The target is the bacterial glycine cleavage system H protein.

Target sequence: MAEYLYNKTHEYLARKDGEYTVGISEFAVQELGDITFVELPAAGSEFRRGEPFATVESVKAVSEVYAPVDMAIVSVNEELAEHPELLNEDPLGNGYFAVVRVMDQSQISDLISDEDYKAMDKSGN

Starting minibinder sequence: SEEEEEEEKEEIIKMLKMMLKMLRMMLRMLRKSKNPNSEDVQEKIEIVKDRMKIINQMLHELQ

In silico complex, binder last:
Amino acid sequence: MAEYLYNKTHEYLARKDGEYTVGISEFAVQELGDITFVELPAAGSEFRRGEPFATVESVKAVSEVYAPVDMAIVSVNEELAEHPELLNEDPLGNGYFAVVRVMDQSQISDLISDEDYKAMDKSGN
Amino acid sequence: SEEEEEEEKEEIIKMLKMMLKMLRMMLRMLRKSKNPNSEDVQEKIEIVKDRMKIINQMLHELQ
Repeated sequence: MAEYLYNKTHEYLARKDGEYTVGISEFAVQELGDITFVELPAAGSEFRRGEPFATVESVKAVSEVYAPVDMAIVSVNEELAEHPELLNEDPLGNGYFAVVRVMDQSQISDLISDEDYKAMDKSGN
Repeated sequence: SEEEEEEEKEEIIKMLKMMLKMLRMMLRMLRKSKNPNSEDVQEKIEIVKDRMKIINQMLHELQ
């Protein structure tokens, strides 16, 4: 069972079977509309929390995607790069951005639980 | 003719895709600058993002 933890800027960190993945929330995808292009980082790159690690282009906007924790990129979702619409279809599953290694485990406790994220008032944010 | 119109449309799409590639490179360069969080760099990033948005809208309408 995957556990999802969220950043205020609507990125997630998910843990499943000992692996961490990063992506953007269903709410973020709804705000962006039809996704046309996703730029993913190189495997082996490292990012500090709050640093942009990816870019999403849609018909409505171009948005940076921010690292939710200090992280190293283990691999990227090549299917997403080839099929950006996967982000519209399944942002929490097949639309993930990357598998990462969390470089500072203490930062995970600063993320927003799935329950609290769903309860948040996101209008106007 | 329909054939001439389709050829012109394909050339426009090619040009727009090339412009997007250039803008993506510009965005990467701005994010790798010495002070990427400065107001000056962030303002330039927003200009590039706005231009990319317009081109993505044009491509959406053509494709």

All structures and binding changes described here were predicted by computation, and none was confirmed by measurement.

The first variant changed Lys53 to Tyr in the binder's second helix and was a poorer predicted binder than the starting design, which remained the parent. The lysine had rested against Lys60 and Ala61 in a target loop, whereas the tyrosine reached only Lys60. A broad, rigid ring may fit this loop less well than a flexible chain.

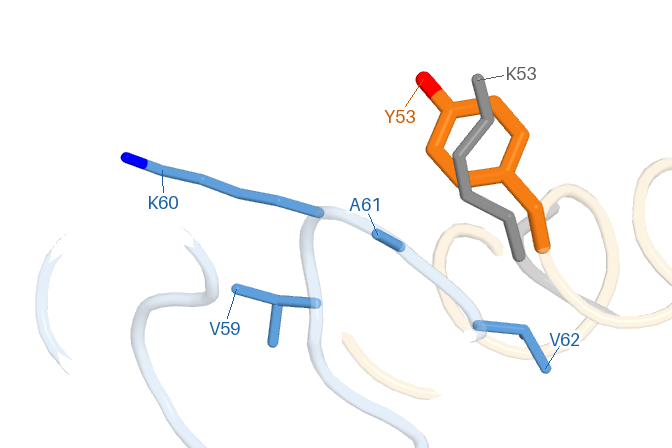
Lys53 to Tyr beside target Lys60 and Ala61, with the old side chain in gray, the new one in orange and target residues in blue. Throughout, dashed lines are the polar contacts of just the one model drawn; the text counts only contacts that most of the models share.

Changing Arg24 to Lys in the first helix gave a far poorer predicted binder. The arginine had lain against target Phe37 and formed a salt bridge with target Glu57, but the variant could not be placed reliably on the target. Lysine keeps the positive charge, so arginine's longer reach and flat guanidinium group probably mattered too. The parent was kept.

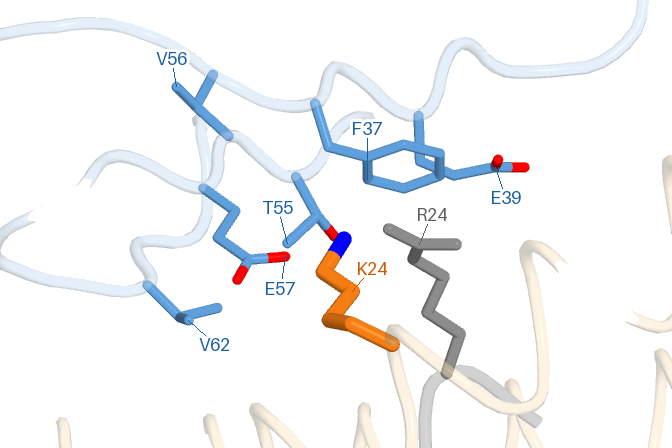
Arg24 to Lys near target Phe37 and Glu57.

Next came Lys49 to Glu with Lys53 to Arg, both in the second helix. This variant was a much poorer predicted binder and was dropped. Its binding arrangement was too uncertain to read. In the parent, Lys49 touched target Val62 and made a salt bridge with target Glu64, so a glutamate there could replace attraction with repulsion. The edit at position 53 may also have contributed.

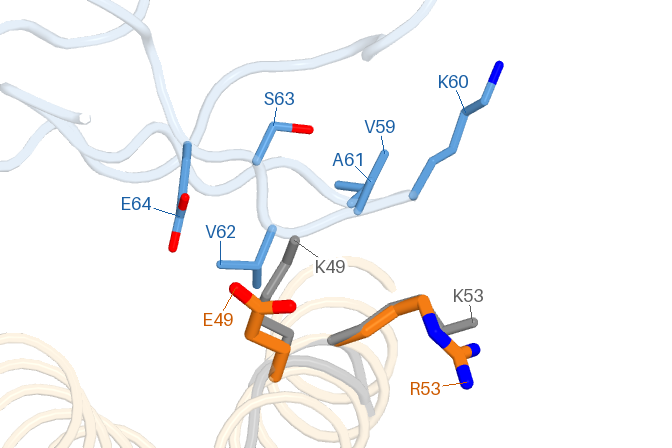
Lys49 to Glu and Lys53 to Arg near target Lys60, Ala61, Val62 and Glu64.

Lys53 to Val together with Asn56 to His, in the same helix, produced a better predicted binder, which became the parent. The valine kept contact with target Lys60 and Ala61 while removing a positive charge beside that lysine. The histidine preserved the asparagine's hydrogen bonds to target Thr36 and Glu57, and also settled against those residues and Ser58. Its ring can supply both polar atoms and packing surface. Either edit, or both, could account for the gain.

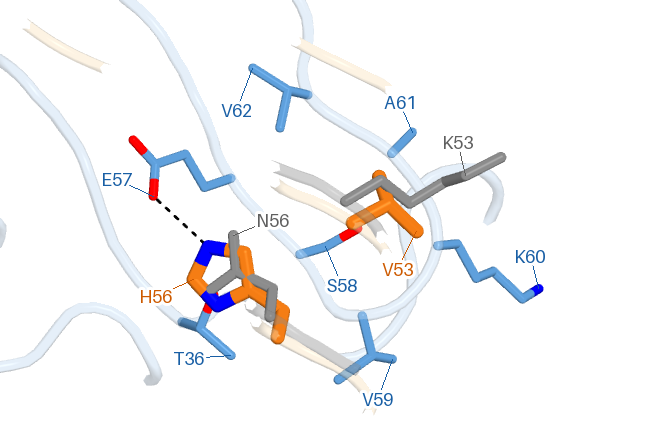
Lys53 to Val and Asn56 to His beside target Thr36, Glu57, Ser58, Lys60 and Ala61.

With Ile45 to Lys, earlier in the second helix, the design was again a better predicted binder. The isoleucine had only grazed target Glu64, whereas the lysine lay along it and formed a salt bridge. Binder Lys49 also gained packing against Glu64, and binder His56 against target Val59. A long, positive side chain evidently suited this acidic spot better than a branched hydrocarbon. This variant became the parent.

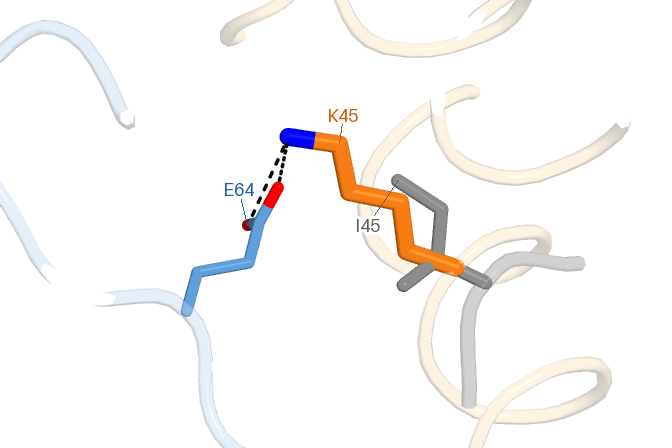
Ile45 to Lys beside target Glu64.

Arg24 to Asn in the first helix, paired with Met52 to Glu in the second, made a far poorer predicted binder, and both edits were discarded. No dependable model of the complex emerged. Asparagine lacks the length and charge that Arg24 had brought to target Phe37 and Glu57. Binder Met52 had nestled against target Glu57 and Val62, where a glutamate would face a like charge and a nonpolar side chain. Either change could have been damaging.

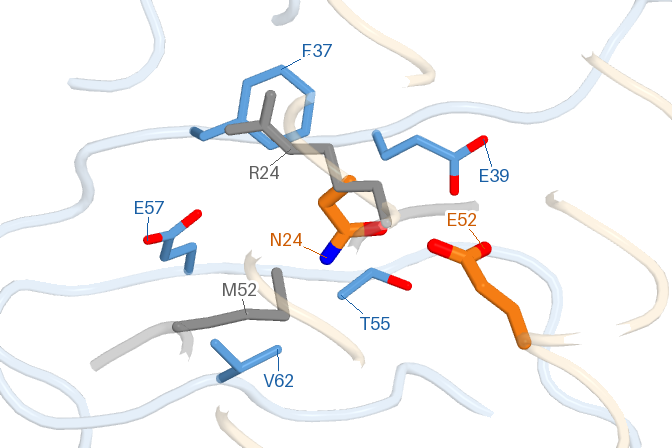
Arg24 to Asn and Met52 to Glu near target Phe37, Glu57 and Val62.

The variant combining Lys45 to Asn and Lys49 to Val was a much poorer predicted binder than the parent, which stayed in place. Each lysine had formed a salt bridge with target Glu64. The asparagine made no lasting contact, and the valine touched only target Val62. Binder Arg31 also lost contact with target Pro52, and binder His56 with target Ser58 and Val59, although Arg24 gained packing against target Glu57. Removing positive charge around Glu64 probably loosened the wider interface.

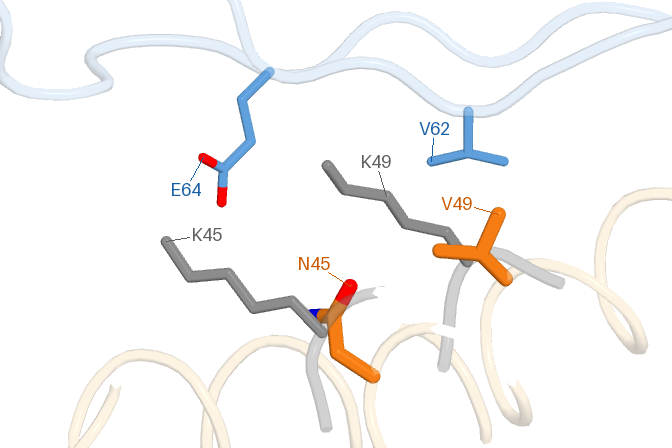
Lys45 to Asn and Lys49 to Val near target Val62 and Glu64.

Lys21 to Glu in the first helix and Ile47 to Ala in the second gave a comparable predicted binder, and neither was retained. Neither position engaged the target consistently, before or after, which likely explains why even a charge reversal was tolerated. Binder Arg28 gained packing against target Glu39 and binder Arg31 formed a salt bridge with it, without evident benefit.

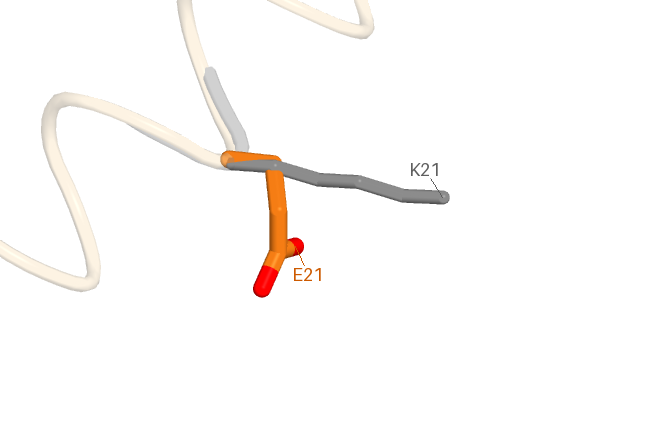
Lys21 to Glu, with no target residue close enough to be drawn.

After Glu10 to Lys in the first helix and Asn37 to Tyr in the binder's connecting loop, predicted binding was about the same. Position 10 stayed out of the interface. The tyrosine brushed target Gly50, Glu51 and Pro52, where the asparagine had no regular contact, but so light a touch apparently added little. The parent was unchanged.

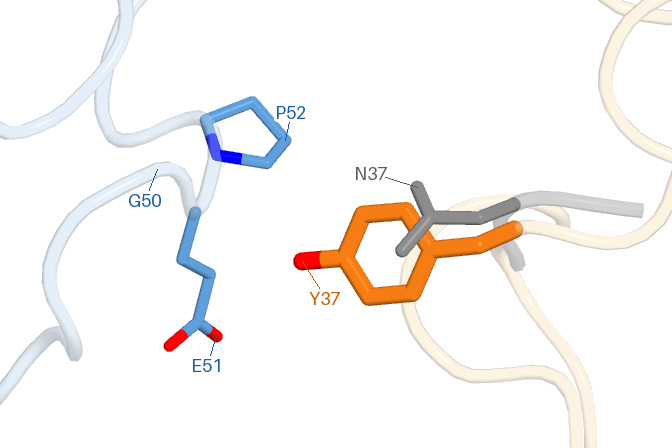
Asn37 to Tyr near target Gly50, Glu51 and Pro52.

Asp40 to Glu, near the start of the second helix, yielded neither a better nor a poorer predicted binder and was not adopted. The edit lengthened the side chain slightly and kept its charge, and neither form had a persistent partner on the target.

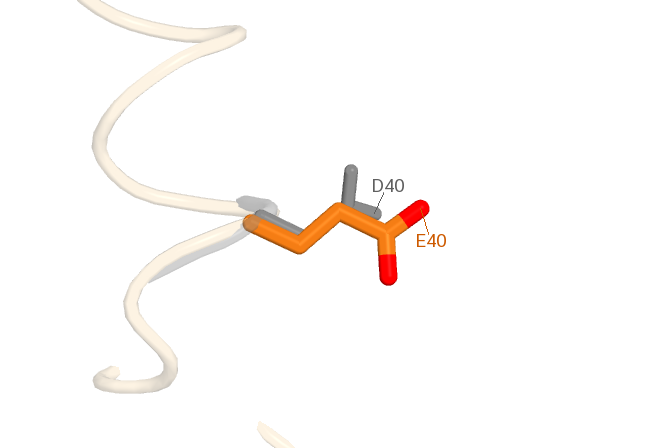
Asp40 to Glu, with no target residue near enough to show.

Changing His60 to Ala near the binder's C-terminus left an equivalent predicted binder. The histidine had rested on target Val59, which the alanine only skimmed. Most of a contact disappeared at no clear cost, suggesting that this edge of the interface contributed little. The parent kept its histidine.

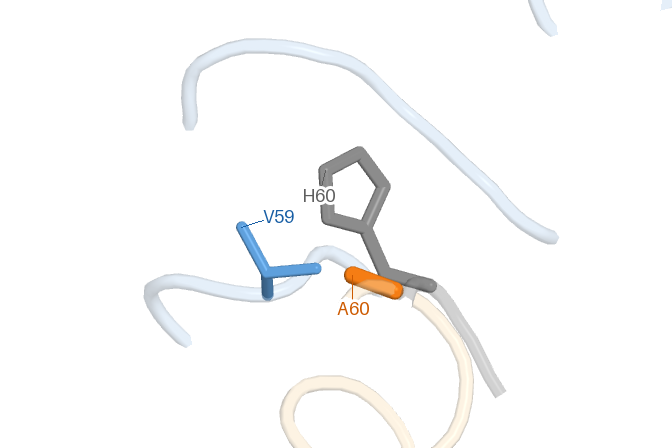
His60 to Ala beside target Val59.

Arg28 to Gln in the first helix, with Val53 to Phe in the second, was a far poorer predicted binder and was set aside. The glutamine touched target Glu39 and hydrogen-bonded to it, but could not replace the arginine's salt bridge with another. The phenylalanine kept target Lys60 and lost Ala61, as tyrosine had. Binder Lys49 lost packing against target Glu64, and binder His56 against target Ser58 and Val59. New contacts from binder Arg24 to target Glu57 and from binder Arg31 to the backbone of target Ala54 did not compensate. Lost charge and an ill-fitting ring are both plausible causes.

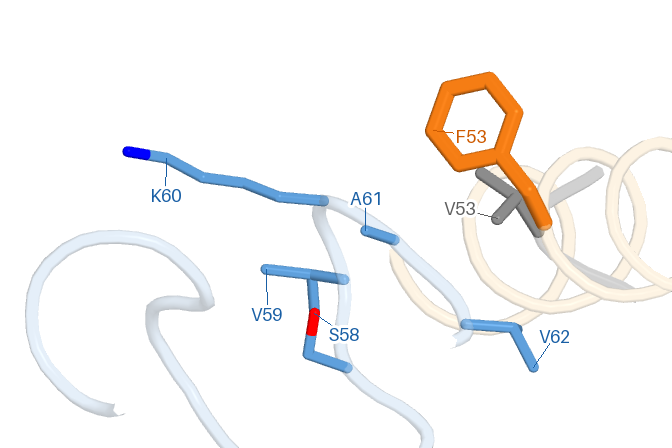
Val53 to Phe beside target Val59, Lys60 and Ala61.

A variant with Glu2 to Asp and Glu10 to Lys, both early in the first helix, was a similar predicted binder to the parent and did not replace it. Neither position held the target in either form. Binder His56 lost its contact with target Val59, which suggests that this contact alone was dispensable.

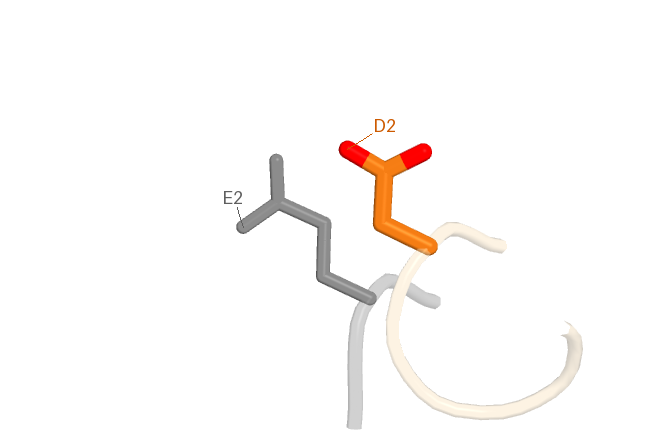
Glu2 to Asp, with no target residue within drawing range.

When the binder's Glu39 was changed to Pro, predicted binding barely moved, and the parent stood. Neither side chain maintained contact with the target. Proline often disrupts helices, but this position lies at the beginning of the second helix, where its ring is more easily accommodated.

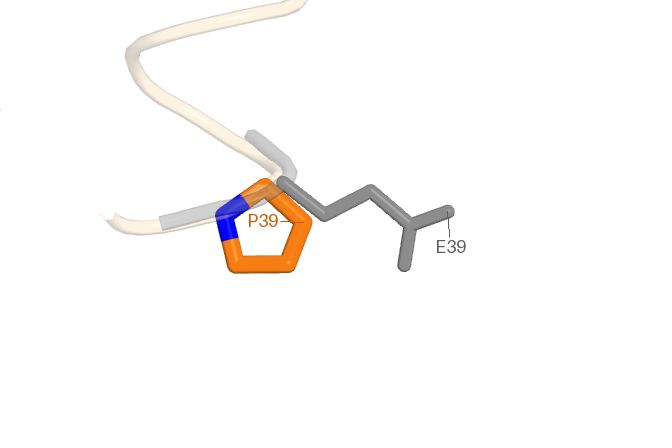
Binder Glu39 to Pro, with no target residue close enough to be drawn.

Glu6 to Pro in the first helix, combined with Asn37 to Tyr in the loop, also gave a comparable predicted binder. Position 6 remained outside the interface, and the tyrosine again made only glancing contact with target Gly50, Glu51 and Pro52. Neither edit was carried forward.

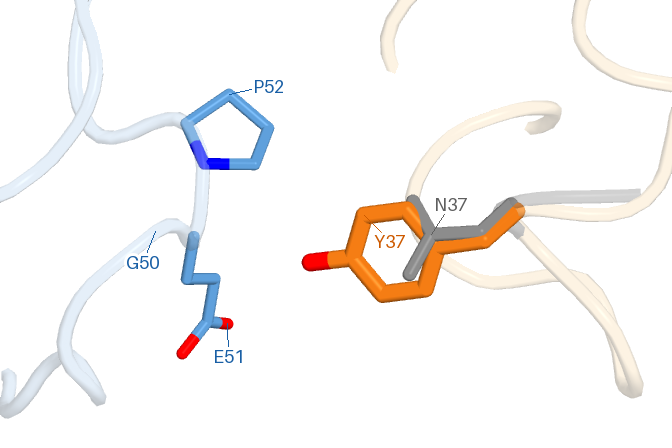
Asn37 to Tyr alongside target Gly50, Glu51 and Pro52.

Editing Arg28 to Ile and Arg31 to Leu, a turn apart in the first helix, produced a much poorer predicted binder, so the parent was retained. Arg28 had made a salt bridge with target Glu39, which the isoleucine scarcely reached. Arg31 had touched target Pro52, hydrogen-bonded to Thr55 and formed a salt bridge with Glu64, whereas the leucine merely leaned on Glu64. The binder's Lys45 and Lys49 also lost packing against Glu64, and its His56 against target Ser58, though Arg24 gained some against target Glu57. Hydrocarbon side chains cannot pair with carboxylates, which probably explains much of the decline.

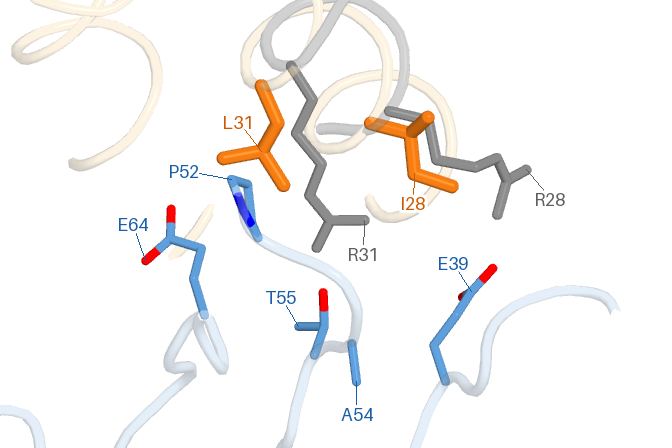
Arg28 to Ile and Arg31 to Leu near target Glu39, Pro52, Thr55 and Glu64.

Arg31 to Lys on its own made a poorer predicted binder and was not kept. The lysine preserved the hydrogen bond to target Thr55 and touched Glu64, but lost the salt bridge to Glu64 and the contact with Pro52. Binder Arg28 gained packing against target Glu39. As at position 24, charge alone seemed insufficient, perhaps because arginine's broader end can serve several partners at once.

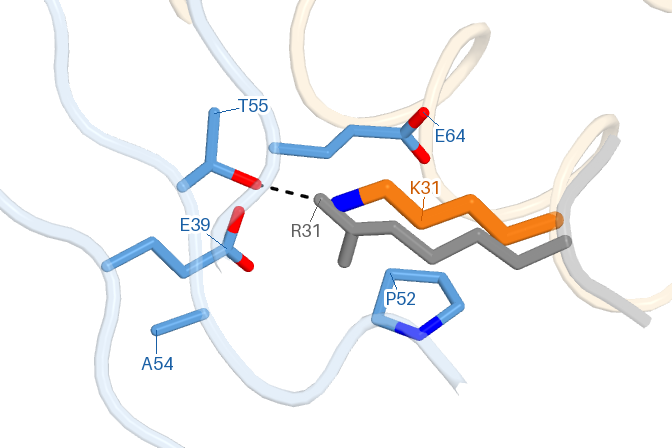
Arg31 to Lys near target Pro52, Thr55 and Glu64.

Asn37 to Tyr alone gave a predicted binder on a par with the parent, which was kept. Here the tyrosine hydrogen-bonded to the backbone of target Gly50, where the asparagine had no stable contact. A bond at the rim of an interface may gain little over the bonds those groups would otherwise make with water.

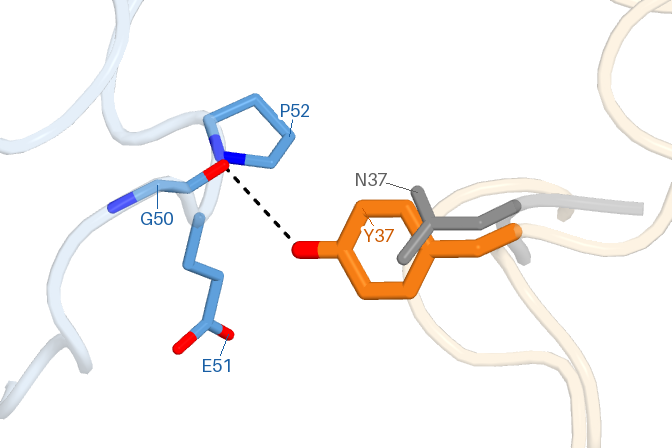
Asn37 to Tyr near target Gly50, Glu51 and Pro52.

The best design overall carried Ile45 to Lys, Lys53 to Val and Asn56 to His. It was a far better predicted binder than the starting design, and its interface was modelled with confidence.

Final sequence: SEEEEEEEKEEIIKMLKMMLKMLRMMLRMLRKSKNPNSEDVQEKKEIVKDRMVIIHQMLHELQ

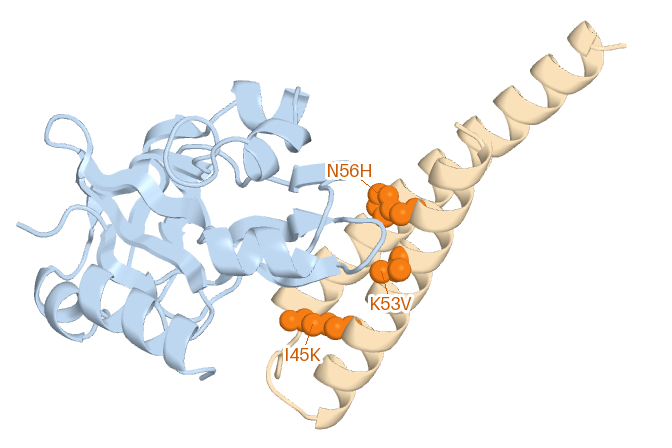
The final complex, with the target in pale blue, the binder in pale orange and side chains that differ from the start as orange spheres.

For this target, the predictions favor long, positive side chains facing the glutamates on its strands. On the binder's first helix, that means Arg24 against target Phe37 and Glu57, Arg28 against target Glu39, and Arg31 against target Pro52, Thr55 and Glu64. Lysine was an inadequate substitute at 24 and 31, while the evidence for Arg28 came only from paired edits. On the second helix, Lys45 and Lys49 converge on target Glu64, and the benefit of Lys45 was seen in isolation.

Further along that helix, the predictions favor nonpolar Met52 against target Glu57 and Val62, compact Val53 against target Lys60 and Ala61, and His56 hydrogen-bonded to target Thr36 and Glu57, although none of these was tested alone. Binder Gln57 bonds to the backbone of target Val59 but was never varied. Binder position 60, the connecting loop and the tested positions outside the interface offered latitude but no gain. The predictions argue against aromatic rings at binder position 53, acidic residues facing the target's glutamates, and trading the binder's salt-bridging arginines and lysines for shorter, uncharged side chains.